# Side-chain substitutions in a minibinder against Hsp90

The starting design is an 83-residue minibinder that rests two helices and a loop against its target, the molecular chaperone Hsp90 from Actinomycetes (the sequence may represent a single domain).

Target sequence: MSKLFYRGPSLATLHTDYAARHRIDTEAPVTSESSVIVDATPAQVWEVMADLRNWPAWAPGYEVLELGEMAPGAEFRWRLGGVRITSRFAVVAPGRELTWSGVVFGYKAVDQQVLEALPGGRTRVTMRESLAGPLVSLFFGVDKLRAGHDRYLAALTTELTRRSAAHH

Starting design: QSMLDVPEENVELVTRILLDHFRAHPEARPIVERRADAMPEDEQDDLDAAENEEEDEILEALTVYFMLRFIARQREIDAARAQ

Structure prediction before any mutation:
């Protein structure tokens, strides 16, 4: 029973001791790590990935509601699949990492996206997430989280390919 | 990552777990229901900072209650759109 009611560290702790420290909560009941290699430089990937207001153009179901400056400590609100999420940026490192903490009700997350330059003008994009909260695995299990991340990375790849084909 | 894809058997299991919790703690149910009904939407994202074990259990139950309510509402919306 008590393991199913795991809440995890507080949102403030997840922000300061995990997200800002370049890591997810590996003790969380639900974690995922997915990656893709794209034929684009880290700067080109960043131009798409960090432009959150443009999410609806390439990432179905992703939508910014409130966004100011993208800086560590700044809060933003967004929607994924009808679910409203409040998040706070922890790492905003152009071409290298975009990481934030987030909350929906009492369900808390750290979402990390890391860019690694590869030879030939390519980039490995790695997406890691931890989800904690009471009975979270019954609502949103590891396989479902991974599938969502894989779909997001596939959408990112498609958008980068589209931009490359446009030759701007 | 649609919350609408939650298997019905999991929704039923979570509901039973919550009801069993309320049976063991009968004073908790009206507290949770009243707080859920009174809580503004923008406060539902911050169910943190319990000072003791009793408050922590109330916040856990409230968190589960909100998620179940959200799932039910989205299913009603989807059913109405299919009509």
């Amino acid at each position: 029973m008590s393991k199913l009611f795991y809440r995890g560290p507080s949102l403030a702790t997840l922000h300061t001791d995990y997200a800002a420290r370049h890591r997810i909560d590996t003790e969380a009941p639900v974690t995922s790590e997915s990656s893709v290699i794209v034929d684009a430089t880290p700067a080109q990937v960043w131009e798409v990935m960090a432009d959150l207001r443009n999410w609806p153009a390439w990432a179905p179901g992703y939508e910014v509601l409130e966004l100011g400056e993208m800086a560590p400590g700044a809060e933003f609100r967004w929607r994924l699949g009808g679910v409203r999420i409040t998040s706070r940026f922890a790492v905003v490192a152009p071409g290298r990492e975009l990481t934030w903490s987030g909350v929906v009700f009492g369900y808390k997350a750290v979402d990390q996206q890391v860019l690694e330059a590869l030879p030939g003008g390519r980039t490995r994009v790695t997406m890691r997430e931890s989800l904690a909260g009471p009975l979270v695995s019954l609502f949103f299990g590891v396989d479902k989280l991974r599938a969502g991340h894989d779909r997001y990375l596939a959408a990112l790849t498609t958008e980068l390919t589209r931009r490359s084909a446009a030759h701007h | 990552q649609s919350m609408l894809d939650v298997p019905e058997e999991n929704v039923e299991l979570v509901t039973r777990i919550l009801l069993d919790h309320f049976r063991a703690h009968p004073e908790a149910r009206p507290i949770v229901e009243r707080r859920a009904d009174a809580m503004p939407e923008d406060e539902q994202d911050d169910l943190d900072a319990a000072e003791n074990e009793e408050e922590d259990e109330i916040l856990e139950a409230l968190t589960v209650y909100f998620m179940l309510r959200f799932i039910a509402r989205q299913r009603e919306i989807d059913a109405a759109r299919a009509q």

All structures and outcomes here are predictions, with no binding measurements behind them.

Binder helix 1 lays N10, L13, V14 and I17 along a hydrophobic patch around target L135, L138 and F139. Helix 3 uses T63, V64, F66, M67, L68, F70 and I71 to cover a surface that includes target F105, Y107, P134 and F139. The loop from Q44 to D48 adds polar contacts.

Each variant is compared with the parent, the best design up to that point. Target residues are always labelled as such, and all others belong to the binder.

## V14F

V14, in helix 1, nestles among target L135, L138 and F139. Phenylalanine here is predicted to destabilize the complex severely. No reliable binding pose emerges, so the new contacts are unknown, but the ring is probably too large for the space valine occupies.

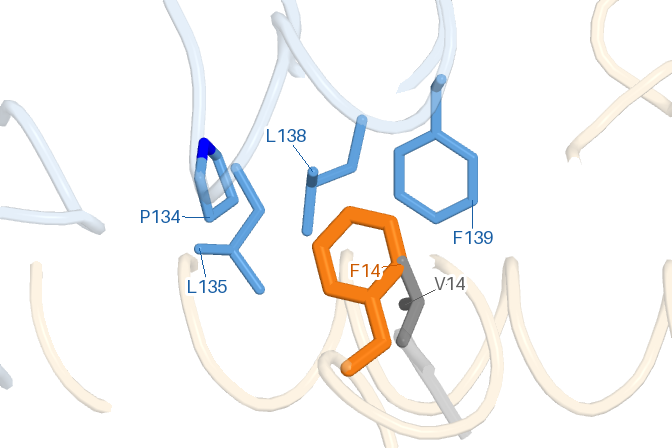
V14F beside target P134, L135, L138 and F139, with the old side chain gray, the new one orange and target residues blue. Each close-up shows one of several predicted models, with close polar atoms joined by dashes; the discussion ignores those that don't recur across predictions.

## L47F

The loop residue L47 lies against target F105 and G106. With phenylalanine, the variant comes out level with the parent in the prediction. The ring meets the same residues, suggesting that its extra surface finds nothing more to cover. Ties, like losses, leave the parent in place.

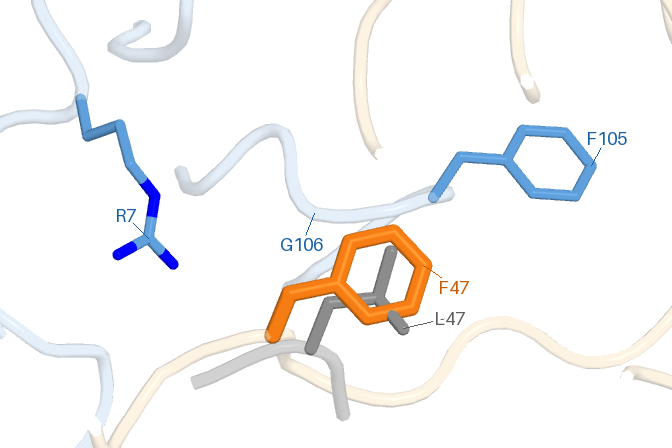
L47F with target R7, F105 and G106.

## F66E

F66, in helix 3, leans on target F105. Glutamate leaves predicted stability essentially unchanged. It only grazes that ring, and L47 loses its contact there too, but D42 gains a salt bridge to target R84 and Q44 a hydrogen bond to the target F105 backbone. These gains may offset the lost packing.

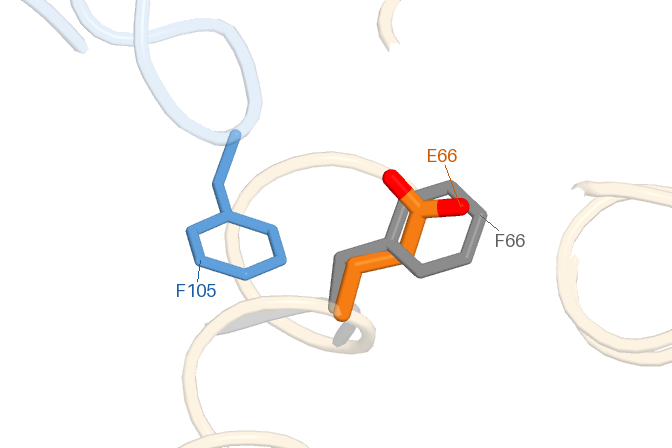
F66E next to target F105.

## D45V

In the loop, D45 forms a salt bridge with target R77 and a hydrogen bond with target T86. Valine is predicted to stabilize the complex greatly, and this variant becomes the parent.

V45 itself merely brushes target G106. Its neighbor Q44, however, trades packing against target F105 for a hydrogen bond to that residue's backbone and contact with target V103 and V104. Removing the aspartate plausibly lets the loop settle better along the target strand. A salt bridge need not be a net benefit, since charged groups must shed water to pair.

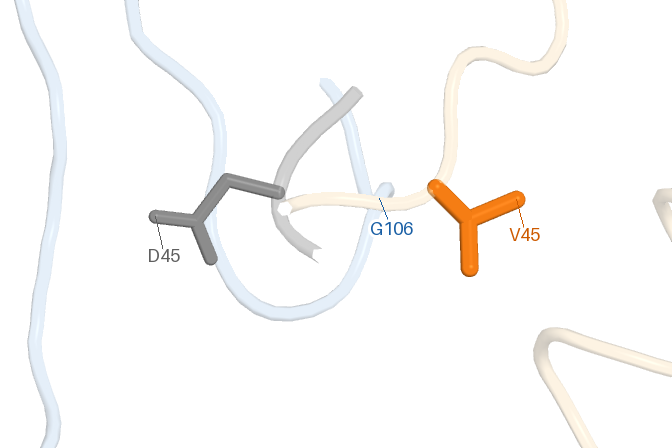
D45V near target G106, with the old binder laid onto the new pose.

## N10L

N10, in helix 1, touches target L138 and hydrogen-bonds to its backbone. The leucine variant comes out far behind in the prediction. Leucine still touches target L138 but cannot make the bond, and contacts of H21 and V64 with target L4 and F5 disappear. The amide probably fixes the helix in a way that a nonpolar group of similar size cannot.

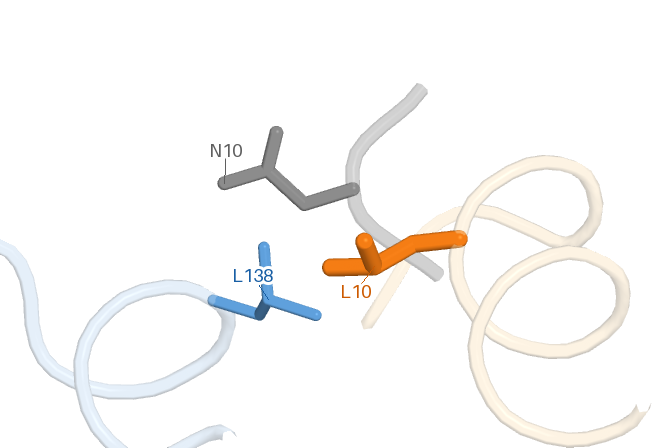
N10L beside target L138.

## Q1R

Q1, at the amino terminus, has no lasting contact with the target. Arginine makes no appreciable difference to the prediction. It only skims target G81, and its charge likely stays in solvent.

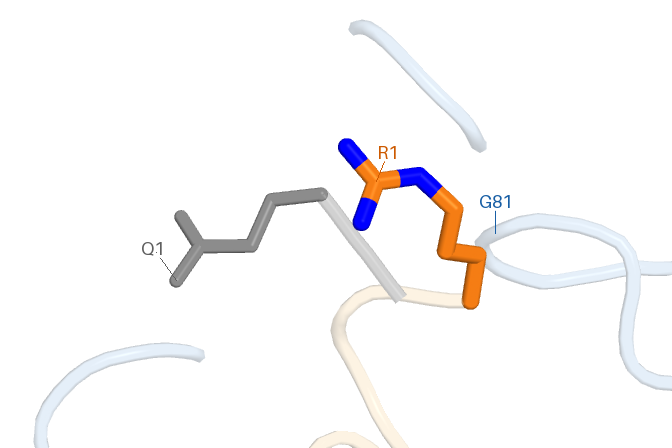
Q1R near target G81, with the old binder superposed on the new pose.

## D56L + F70A

Both positions lie in helix 3, where D56 forms a salt bridge with target R7 and F70 contacts target V83 and F105. Together the substitutions are predicted to stabilize the complex, and both are carried forward.

L56 lies against target R7, whose long side chain offers nonpolar surface as well as charge. A70 still reaches target F105 but no longer target V83. Elsewhere, V45 meets target F105, T63 meets target G106, and the M3 backbone hydrogen-bonds to target K144. Removing the bulky ring may allow a closer fit, though neither substitution can be credited alone.

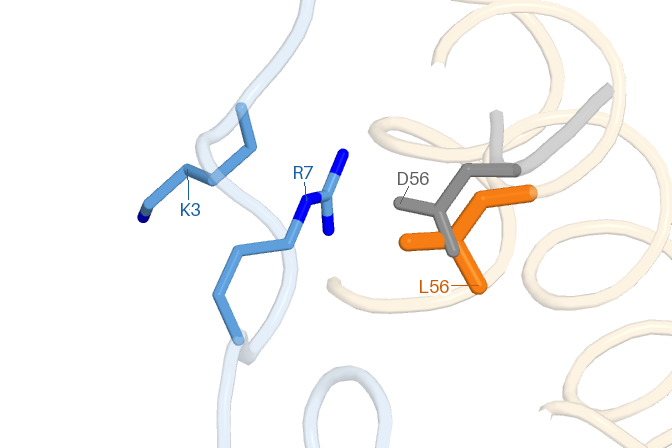
D56L with target K3 and R7.

## V14I + D48P

V14 contacts target L135, L138 and F139. In the loop, D48 touches target S10, hydrogen-bonds to the target L11 backbone and pairs with target K108. The double substitution comes out behind in the prediction.

I14 loses target L135, P48 makes none of the aspartate's contacts, and Q44 slips off target V103 and V104. Isoleucine may crowd the helix, proline may constrain the loop, or both may contribute.

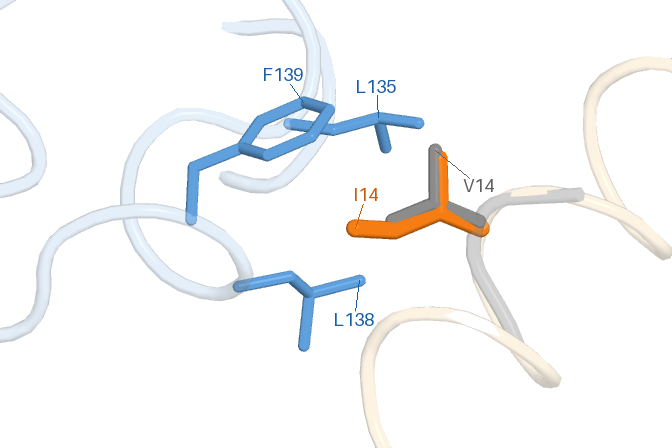
V14I among target L135, L138 and F139.

## Q44M

Q44 hydrogen-bonds to the backbone of target R84, V103 and F105 while lying against target V103 and V104. Methionine is predicted to do about as well. It spreads across target R84, I85, V103, V104 and F105, and V45 gains a main-chain hydrogen bond with target F105. These contacts seem to repay the lost amide bonds, and the parent keeps glutamine.

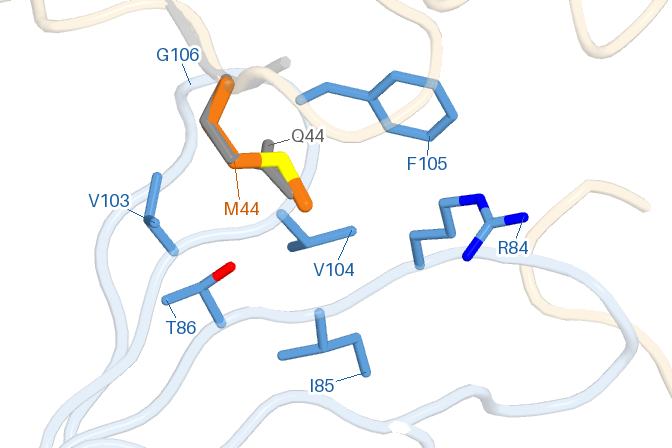
Q44M with target R84 to T86 and V103 to G106.

## F66L

In the current parent, F66 makes only glancing contact with target F105. Leucine comes out ahead in the prediction and joins the parent.

L66 sits against target F105, while E60 exchanges its salt bridge with target R7 for a hydrogen bond to the target F5 backbone. A compact nonpolar side chain appears to fit better than the ring. Glutamate, which only tied in an earlier parent, also removed bulk but offered little hydrophobic surface in return.

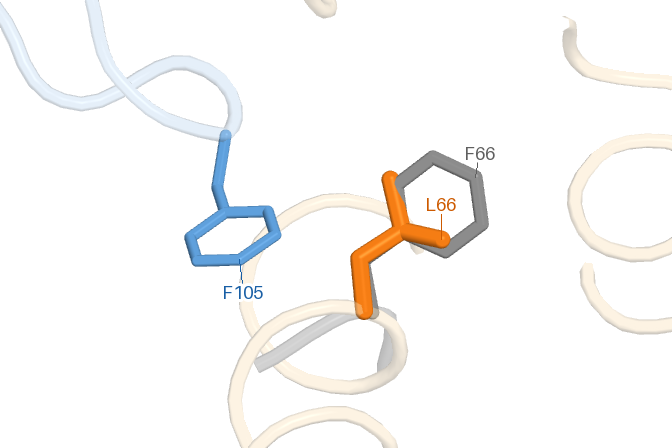
F66L next to target F105.

## D48G

D48 still engages target S10, L11 and K108. Replacing it with glycine has little predicted effect. G48 has no stable partner, while E60 returns to target R7 and M67 gains target Y107. The aspartate's contacts thus look dispensable, so their loss alone is unlikely to explain the V14I + D48P result.

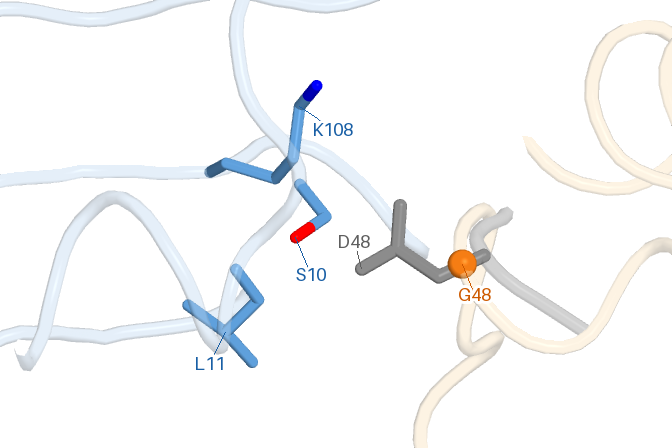
D48G with target S10, L11 and K108.

## V14A

V14 remains seated among target L135, L138 and F139. The alanine variant is predicted to match the parent. Of these partners A14 retains only target F139, but V64 picks up target L135. Set beside V14F, this suggests that the site tolerates a small gap far more readily than excess bulk.

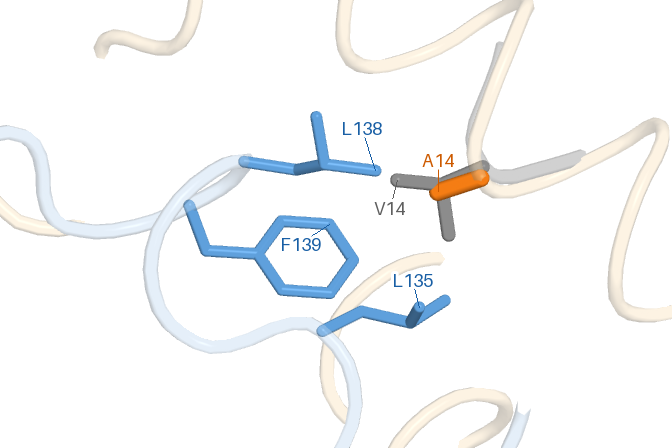
V14A among target L135, L138 and F139.

## L59A + M67A

In helix 3, L59 makes no persistent target contact, whereas M67 touches target F105, F139 and F140. Shortening both to alanine leaves the prediction roughly where it was. A67 still reaches target F105 and F139, and V45 gains a hydrogen bond to the target F105 backbone as T63 loses one. The helix may lie close enough for a methyl group to suffice.

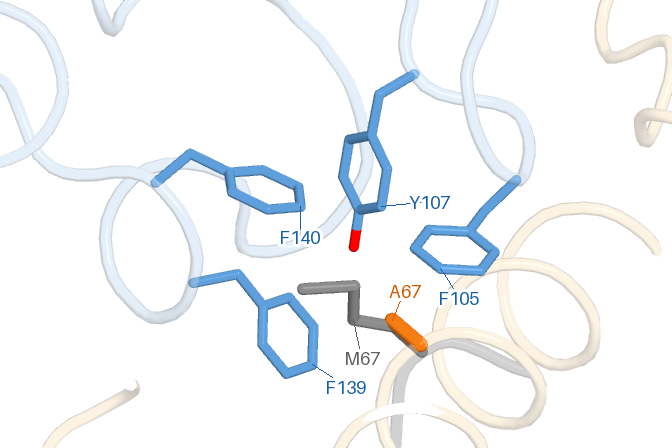
M67A with target F105, Y107, F139 and F140.

## E41Q

The loop residue E41 rests against target R84. Glutamine is predicted neither to stabilize nor to destabilize the complex. It preserves the contact, which evidently depends little on the negative charge.

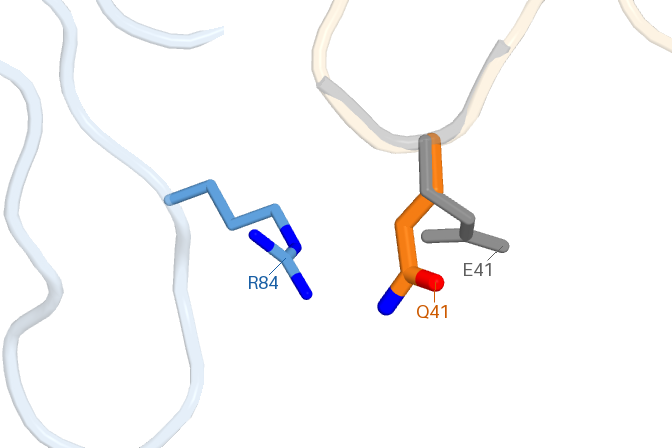
E41Q beside target R84.

## N10F + Q44T

N10 hydrogen-bonds to the target L138 backbone. Q44 bonds to the backbone of target R84 and F105 and touches target V103 and V104. This pair of substitutions is predicted to destabilize the complex.

F10 retains contact with target L138 and T44 with target V103, but neither keeps the hydrogen bonds. Given N10L and Q44M, position 10 is the likelier cause, although this variant does not separate the two.

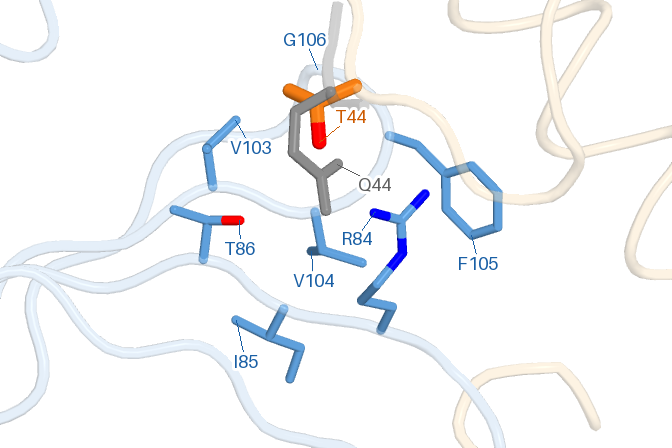
Q44T with target R84 to T86 and V103 to G106.

## Q1N

The terminal Q1 still lacks a regular partner on the target. Asparagine comes out even with the parent in the prediction. It touches target G81 and hydrogen-bonds to its backbone, while E60 loses its bond to target F5. A bond from a mobile chain end probably adds little.

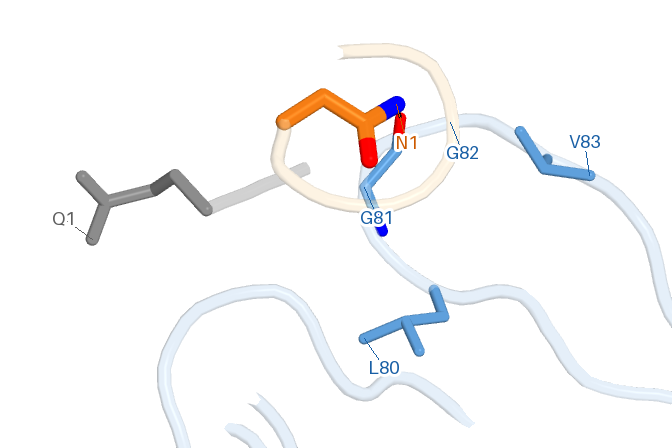
Q1N near target L80, G81, G82 and V83, with the old binder laid onto the new pose.

## D45V + D56L + F66L + F70A

The best design overall carries these four substitutions and comes out far ahead of the starting design in the prediction, with a confidently modelled interface.

Final sequence: QSMLDVPEENVELVTRILLDHFRAHPEARPIVERRADAMPEDEQVDLDAAENEEELEILEALTVYLMLRAIARQREIDAARAQ

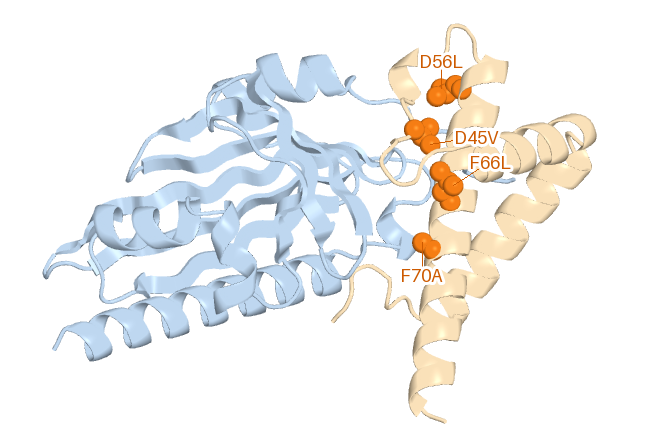
The whole final complex, with the target pale blue, the binder pale orange and side chains that differ from the start as orange spheres.

## What the predictions favor against this target

The modelled interface centers on target F105 and the hydrophobic patch formed by target P134, L135, L138 and F139. Binder L13, V14, I17, T63, V64, L68 and I71 help cover this surface, though only V14 among them was varied.

In helix 1, the predictions favor asparagine at position 10, bonded to the target L138 backbone, and a small nonpolar residue such as valine or alanine at 14. In helix 3, they favor leucine at 66 and, as a pair, leucine at 56 with alanine at 70. In the loop, they favor valine over aspartate at 45, with a long side chain at 44, glutamine or methionine, lying along target V103 and V104. Positions 1, 41, 47, 59 and 67 tolerate the substitutions tried, and 48 accepts glycine.

The predictions argue against an aromatic ring at 14, a hydrophobic replacement for N10, and the combination of isoleucine at 14 with proline at 48. They give little reason to preserve the salt bridges at 45, 48 or 56. Overall, they favor closely fitting nonpolar side chains of modest size, positioned by hydrogen bonds to the target's backbone.